Student: The target is acylphosphatase, with this sequence: MARTVRVHLIIHGLVQGVWYRKHAAEEARRSGLAGYVRNLPDGSVEAEAEGEPDAVDRFVQWCGKGPPLARVQQVQVSPRPVIGQAGFAVVR

The starting binder is a nanobody: QLQLVESGGGLVQAGGSLRLSCTASGSTDYSGWFRQGPGKEREFVAYINGLVGSTYYADSVKGRFTISRDNAKNTLYLQMNSLKSEDTAVYYCAAAREGDDGEPVWGKGTRVTVSS

In silico complex, binder last:
């Protein structure tokens, strides 16, 4: 039985207005992850990703790099209970 | 469609100051300055998140350059002090709106030449 994990991420830095959410959703979908990504009012980006452990780890590592115009300074990662979400959404 | 027009570039002596302007055809949420020096790739200079008010600067310009906005005029500024020859570049304004998924629009650029 395949193991599923879920993580919560807060991404800090120059991460809004640089296509971060679009590229994050593309990366998550390519890896078969469910979850969401959104901009927070403090200038950070929030995401949750759910799926196979190796795919979640690759997504977390991508979040630390971000798209070319981004300047990621910190990624905070916390575990979350799996909820069985389908698909990956950009939340407004 | 959002359009950006830079101005204020020119020839200035080392140690001098110059103020660049970028006027947008409408409101913007995110904006910044990038530059491309001779034979170099375009590099980040300064950024302002207009929704939060936070600013970020490249290490090479910290303490010398100041980014600011005048929302009433839809204008972004870059105050450049203590200019050095390595600041010679074409300076580009970039801006984006939250509702456009954060896709930046670029200006045509304004040339700054710093002479010794």
């Amino acid at each position: 039985m395949a193991r599923t994990v879920r993580v919560h991420l807060i991404i800090h830095g120059l991460v809004q207005g640089v296509w971060y959410r679009k590229h994050a959703a593309e990366e998550a979908r390519r890896s078969g992850l469910a979850g969401y990504v959104r901009n927070l009012p403090d200038g950070s980006v929030e995401a949750e990703a759910e799926g196979e452990p190796d795919a979640v780890d690759r997504f977390v590592q991508w979040c630390g790099k971000g798209p070319p115009l981004a300047r990621v300074q910190q990624v905070q990662v916390s575990p979350r209970p799996v909820i069985g979400q389908a698909g990956f959404a950009v939340v407004r | 469609q959002l359009q950006l027009v830079e101005s204020g570039g020119g020839l200035v002596q080392a140690g001098g100051s110059l103020r660049l302007s970028c006027t947008a055809s409408g409101s913007t949420d995110y904006s910044g300055w990038f530059r491309q020096g001779p034979g170099k790739e375009r590099e980040f200079v300064a950024y302002i998140n207009g929704l939060v008010g936070s600013t970020y600067y490249a290490d090479s310009v910290k303490g010398r350059f100041t980014i600011s906005r005048d929302n009433a005029k839809n204008t972004l500024y870059l105050q450049m002090n203590s200019l050095k020859s390595e600041d010679t570049a074409v300076y580009y304004c970039a801006a984006a709106r939250e509702g456009d998924d954060g896709e930046p629009v670029w200006g045509k650029g304004t040339r700054v030449t710093v002479s010794s």

How does it sit on the target?

Tutor: It has no reliable placement, so no contacts can be assigned. Structures and outcomes alike are computed: a prediction of the interface, not an assay, decides each ranking. Residues are numbered sequentially along each chain, not by an antibody scheme. Each step is compared with the parent, the best design so far.

Student: What happens with N49Y in the binder's CDR2 loop, plus D101G and G102R in CDR3?

Tutor: The variant ranks worse. It adds two bulky side chains and removes an acid, but neither it nor the parent docks convincingly, so contacts offer no explanation.

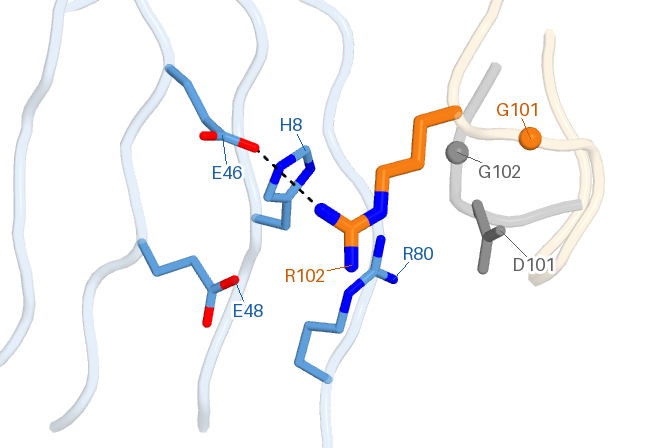
G102R and D101G near target His8, Glu46, Glu48 and Arg80, with the old binder laid onto the new pose (old side chains gray, new orange, target residues blue). Only one of the repeated predictions is pictured each time, with dashes for its possible hydrogen bonds; the text follows the consensus of the predictions, so the two can differ.

Student: What about Y56F, at the far end of CDR2?

Tutor: The modelled interface improves, and this becomes the parent. A definite pose appears, with binder Phe56 against the target's strand residues Gly13, Leu14 and Gln73. Only a hydroxyl is removed, so this patch seems to prefer a wholly nonpolar ring.

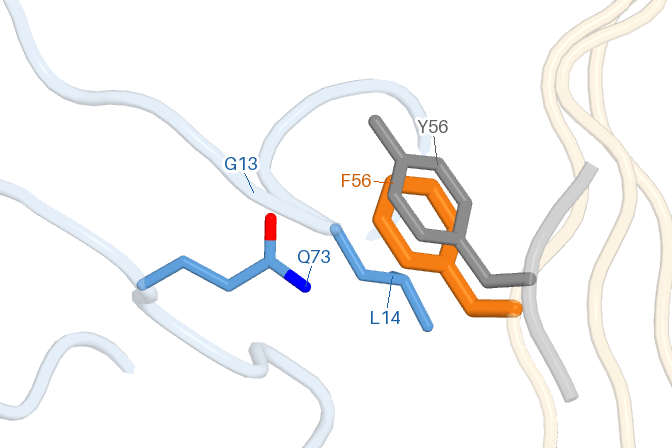
Y56F beside target Gly13, Leu14 and Gln73.

Student: And N49D, V52S and F56Y together?

Tutor: They rank far worse. In the parent, binder Asn49 hydrogen-bonds to target Gln16, and binder Val52 rests on target Asp42 and Gly43. The variant has no dependable pose. Restoring Tyr56 may contribute, but the three effects cannot be separated.

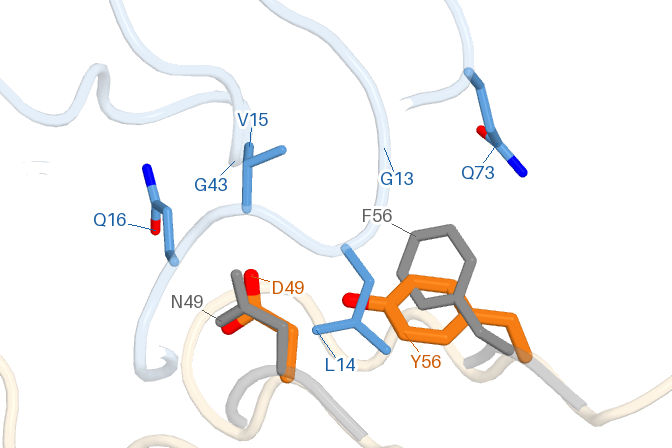
F56Y and N49D laid onto the parent's pose, near target Gly13, Leu14, Gln16 and Gln73.

Student: How does G50N fare with F56Y and P104A?

Tutor: Predicted affinity is much lower, and the placement becomes uncertain. Binder Gly50 has no steady contact to lose, but Pro104 lies against target Trp19 and Leu69. Alanine offers less surface and rigidity there, although the return of Tyr56 could also be responsible.

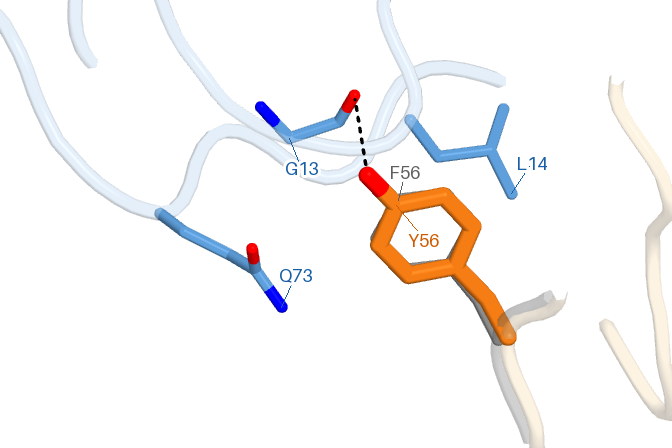
F56Y with target Gly13, Leu14 and Gln73.

Student: What does N49T do alone?

Tutor: The modelled interface deteriorates sharply. Binder Asn49's hydrogen bond to target Gln16 gives way to an unresolved pose. Threonine is also polar, but it branches early and probably cannot match the reach of asparagine's amide.

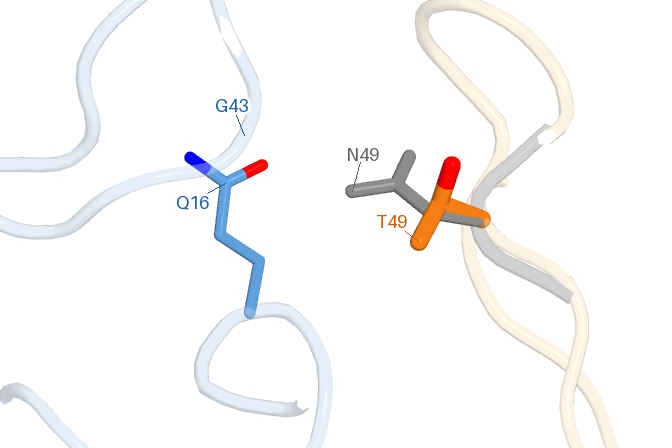
N49T laid onto the parent's pose, near target Gln16 and Gly43.

Student: Suppose the step combines Y47F, G50N and V52S, in and around CDR2.

Tutor: It ranks better, and all three substitutions carry forward. Binder Phe47 stays against target Leu14 while giving up tyrosine's hydrogen bond to the backbone of target Gln16. Binder Ser52 keeps target Asp42 but loses Gly43, and binder Asn50, like the glycine, makes no steady contact. These contacts do not explain the gain, and no single substitution can take the credit.

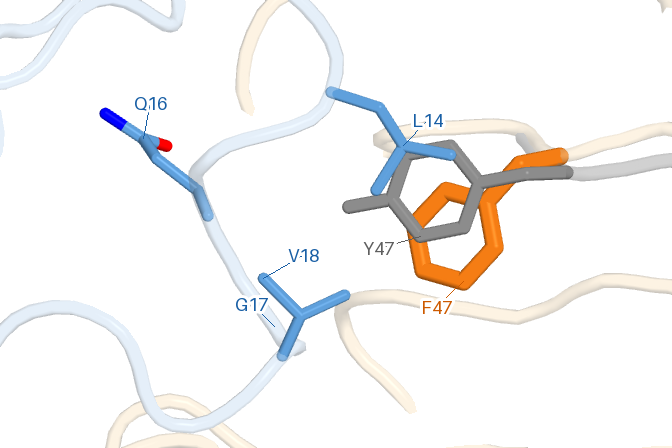
Y47F beside target Leu14, Gln16, Gly17 and Val18.

Student: What about Y30L, in CDR1?

Tutor: It is computed to be strongly unfavorable. Binder Tyr30 lies on the target's loop at Gln16 and Gly17 and hydrogen-bonds to target Asn39. With leucine, no clear pose remains. Hydrophobicity alone apparently cannot replace the flat ring and its hydroxyl.

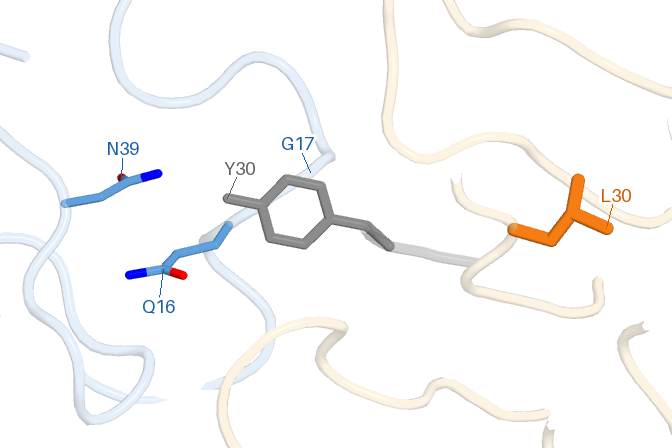
Y30L laid onto the parent's pose, near target Gln16, Gly17 and Asn39.

Student: And F56S?

Tutor: Predicted affinity is far lower. Binder Phe56 covers target Gly13 and Leu14, whereas the serine variant cannot be placed reliably. Glycine leaves backbone exposed for a ring to lie on, and a small polar side chain probably leaves that surface uncovered.

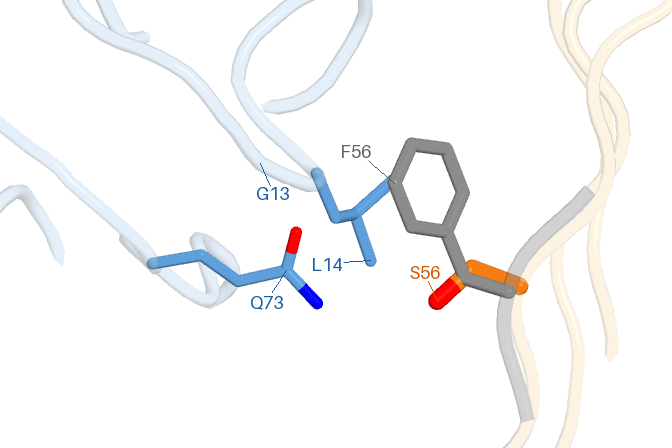
F56S with target Gly13, Leu14 and Gln73.

Student: What comes of N49D, F56Y and E103I?

Tutor: That combination ranks much worse, with no trustworthy pose. It alters the binder's partners for target Gln16, for Gly13 and Leu14, and for Trp19, which binder Glu103 touches in the parent. Any of these changes could contribute.

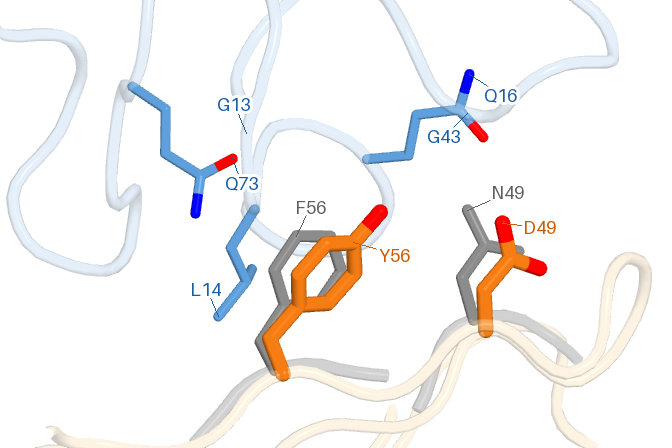
F56Y and N49D laid onto the parent's pose, near target Gly13, Leu14, Gln16 and Gln73.

Student: What if E103K reverses a charge in CDR3?

Tutor: Predicted affinity is higher, giving a new parent. Binder Lys103 lies against target Trp19, as the glutamate does, and neighboring binder Pro104 gains contact with target Val18. Lysine's longer hydrocarbon stretch and positive charge may suit the aromatic ring and help the loop settle.

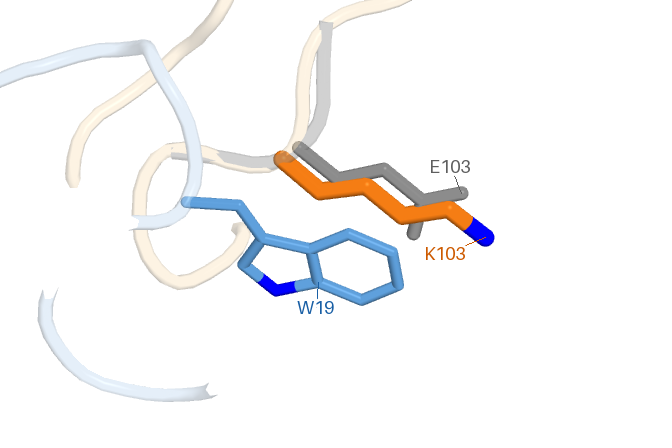
E103K beside target Trp19.

Student: How does Y30S compare with that parent?

Tutor: It ranks far worse. The binder adopts a different pose, with Ser30 touching target Pro79 instead of Gln16 and Gly17. Together with the leucine result, this suggests that the tyrosine helps set the binder's orientation.

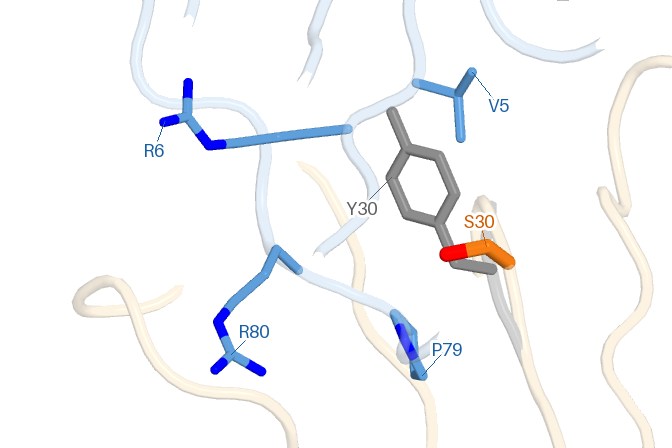
Y30S with the old binder laid onto the new pose, near target Val5, Arg6, Pro79 and Arg80.

Student: And Y30M with S52H and G102L?

Tutor: The modelled interface deteriorates greatly, leaving no settled pose. The step replaces binder Tyr30's ring, enlarges the residue beside target Asp42, and adds bulk at binder Gly102, whose backbone hydrogen-bonds to that of target Trp19. Losing Tyr30 could be enough, but it is not isolated here.

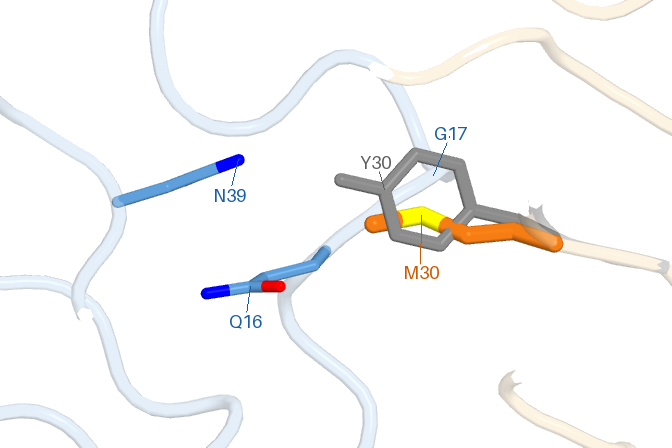
Y30M laid onto the parent's pose, near target Gln16, Gly17 and Asn39.

Student: What does A96R do, near the start of CDR3?

Tutor: It is computed to be highly unfavorable. Binder Ala96 sits against target Gly17, and the arginine variant has no convincing placement. A space that fits a methyl group probably cannot hold a long, charged side chain.

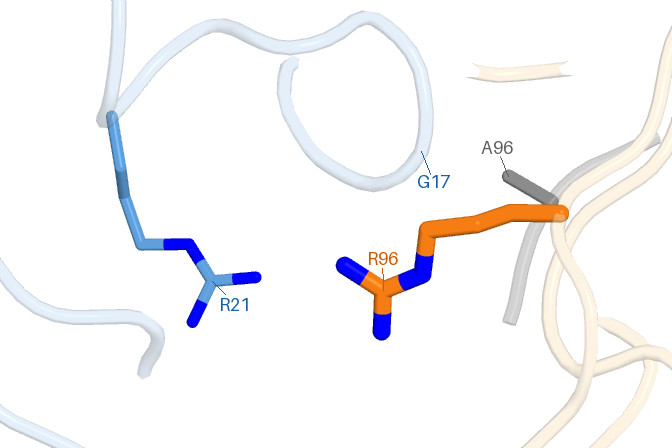
A96R laid onto the parent's pose, near target Gly17 and Arg21.

Student: What about G102M by itself?

Tutor: Predicted affinity is much lower. Binder Met102 reaches target Arg21 but loses glycine's backbone hydrogen bond to target Trp19. Binder Asp101 makes a backbone hydrogen bond with that tryptophan instead, and binder Ala96 leaves target Gly17. The loop seems to rearrange around the side chain, at a cost the new contacts do not repay.

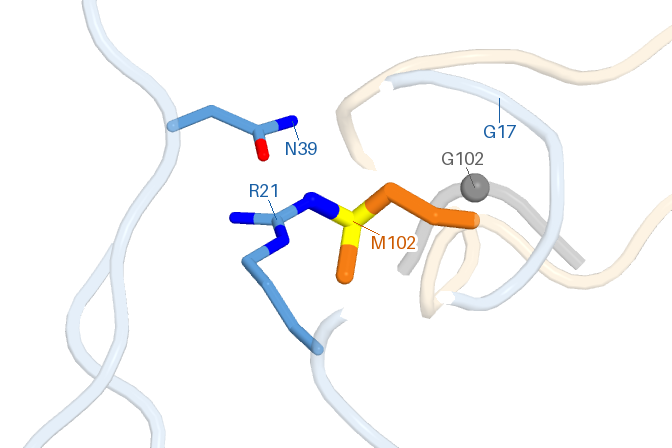
G102M with target Gly17, Arg21 and Asn39.

Student: And next door, D101I?

Tutor: It ranks far worse. Binder Asp101 only grazes target Trp19 and Arg21, and isoleucine makes no steady contact, yet the pose shifts and binder Pro104 loses target Val18. The aspartate may matter through loop shape or charge more than through direct contact.

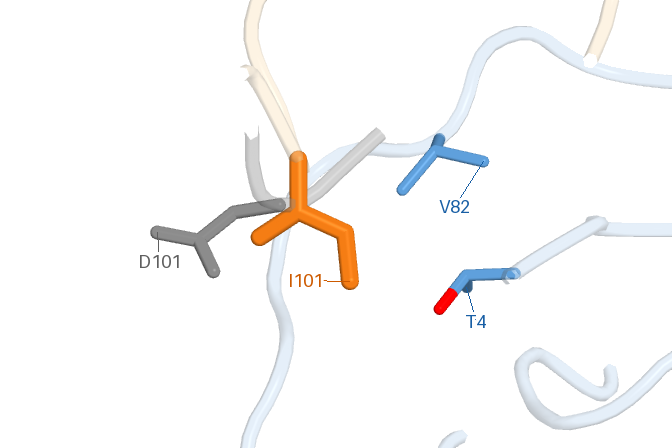
D101I with the old binder laid onto the new pose, near target Thr4 and Val82.

Student: What if S52V restores the starting valine?

Tutor: The ranking is essentially unchanged, so the parent keeps serine. Both residues touch target Asp42, and valine's added contact with target Gly43 brings no evident benefit. This hints that the earlier gain owes more to Y47F or G50N than to V52S.

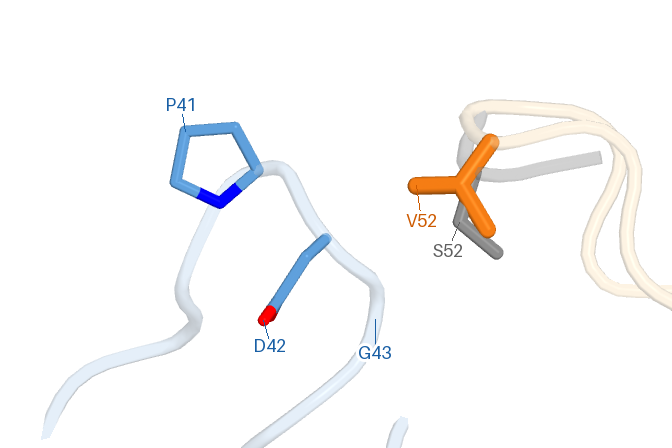
S52V beside target Pro41, Asp42 and Gly43.

Student: And S52T?

Tutor: The modelled interface deteriorates. Binder Thr52 touches target Asp42 just as serine does, so the contacts do not explain it. Neither branching nor a hydroxyl alone is a sufficient reason, since valine and serine are both tolerated.

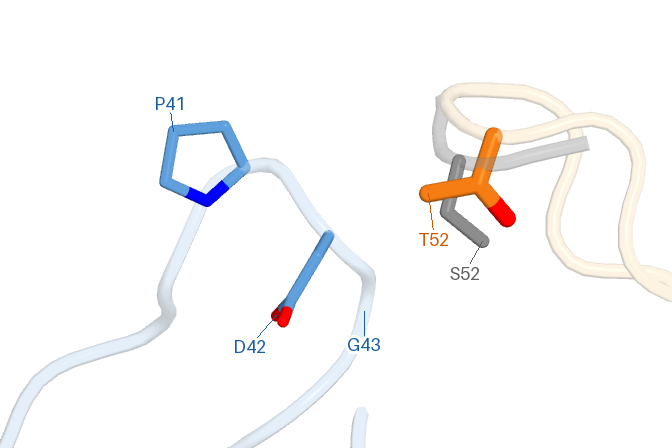
S52T beside target Pro41, Asp42 and Gly43.

Student: How do F47Y, F56Y and K103E fare together?

Tutor: They are computed to be very unfavorable. Binder Tyr47 and Tyr56 keep their packing and add hydrogen bonds to the target's backbone at Gln16 and Gly13, respectively, and Tyr56 also touches target Gln73. Binder Glu103 stays on target Trp19, but binder Pro104 loses target Val18. The blame cannot be divided, yet extra hydrogen bonds clearly guarantee nothing, perhaps because a buried hydroxyl must give up its bonds to water.

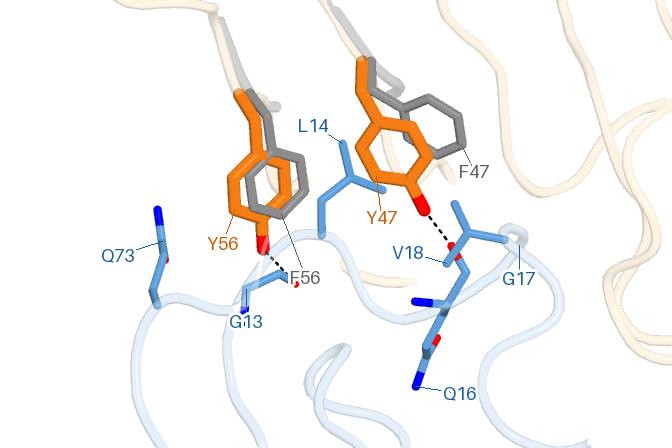
F56Y and F47Y with target Gly13, Leu14, Gln16, Gly17, Val18 and Gln73.

Student: What happens with G102V?

Tutor: Predicted affinity is lower. Binder Val102 keeps the backbone hydrogen bond to target Trp19 and touches target Gly17, while binder Asp100 gains a salt bridge to target Arg92. However, binder Ala96 loses its own contact with that glycine, as it does with Met102. A side chain at position 102 seems to disturb the loop's close fit.

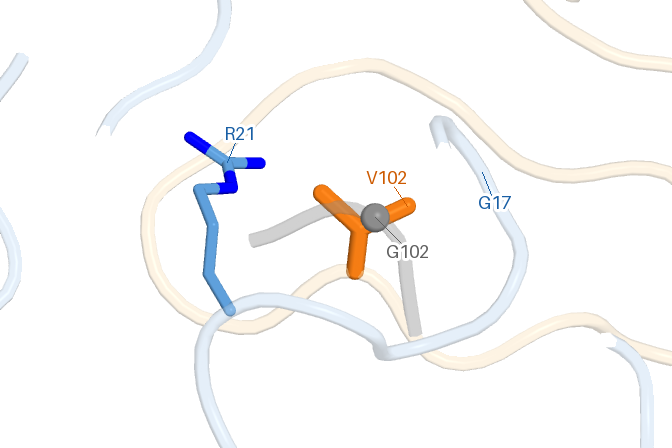
G102V near target Gly17 and Arg21.

Student: Which design ranks best overall?

Tutor: The one carrying Y47F, G50N, V52S, Y56F and E103K. It ranks far better than the start, and its interface is predicted with moderate confidence. Its sequence is: QLQLVESGGGLVQAGGSLRLSCTASGSTDYSGWFRQGPGKEREFVAFINNLSGSTFYADSVKGRFTISRDNAKNTLYLQMNSLKSEDTAVYYCAAAREGDDGKPVWGKGTRVTVSS

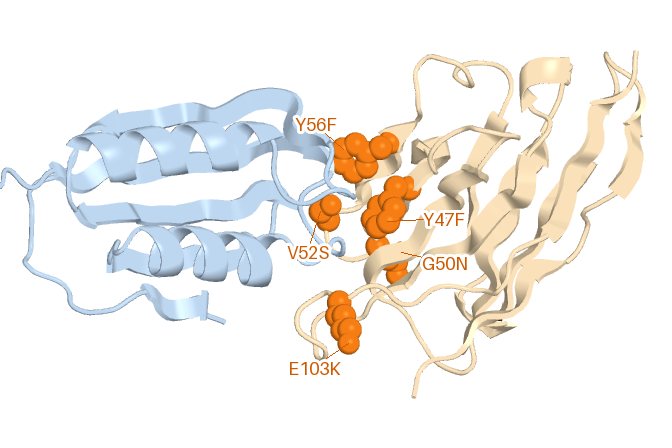
The whole final complex, with the target pale blue, the binder pale orange and the side chains that differ from the start as orange spheres.

Student: So what does this target want from a binder?

Tutor: The predictions favor close coverage of the target from Gly13 to Trp19. The binder's Phe44, Phe47 and Phe56 gather around target Leu14, and at position 56 phenylalanine outranks both tyrosine and serine. Along target Gln16 and Gly17, the favored binder residues are Tyr30 for its ring, Asn49 for its hydrogen-bonding amide and Ala96 for its small size.

In CDR3, they favor keeping Asp101, with Gly102 pairing its backbone with target Trp19 and Lys103 lying against that residue. Binder Pro104 touches target Val18, Trp19 and Leu69. The binder's Phe34 and Trp106 also cover that leucine, while its Glu98 forms a salt bridge with target Arg21 and a hydrogen bond with target Asn39, though none of these, nor Phe44, is tested alone. Binder position 52 accepts serine or valine better than threonine.

The predictions disfavor removing the binder's rings at 30 and 56, adding bulk at 96 or 102, and placing threonine at 49 or isoleucine at 101. They also caution against judging a substitution by the contacts it adds without checking which ones it displaces.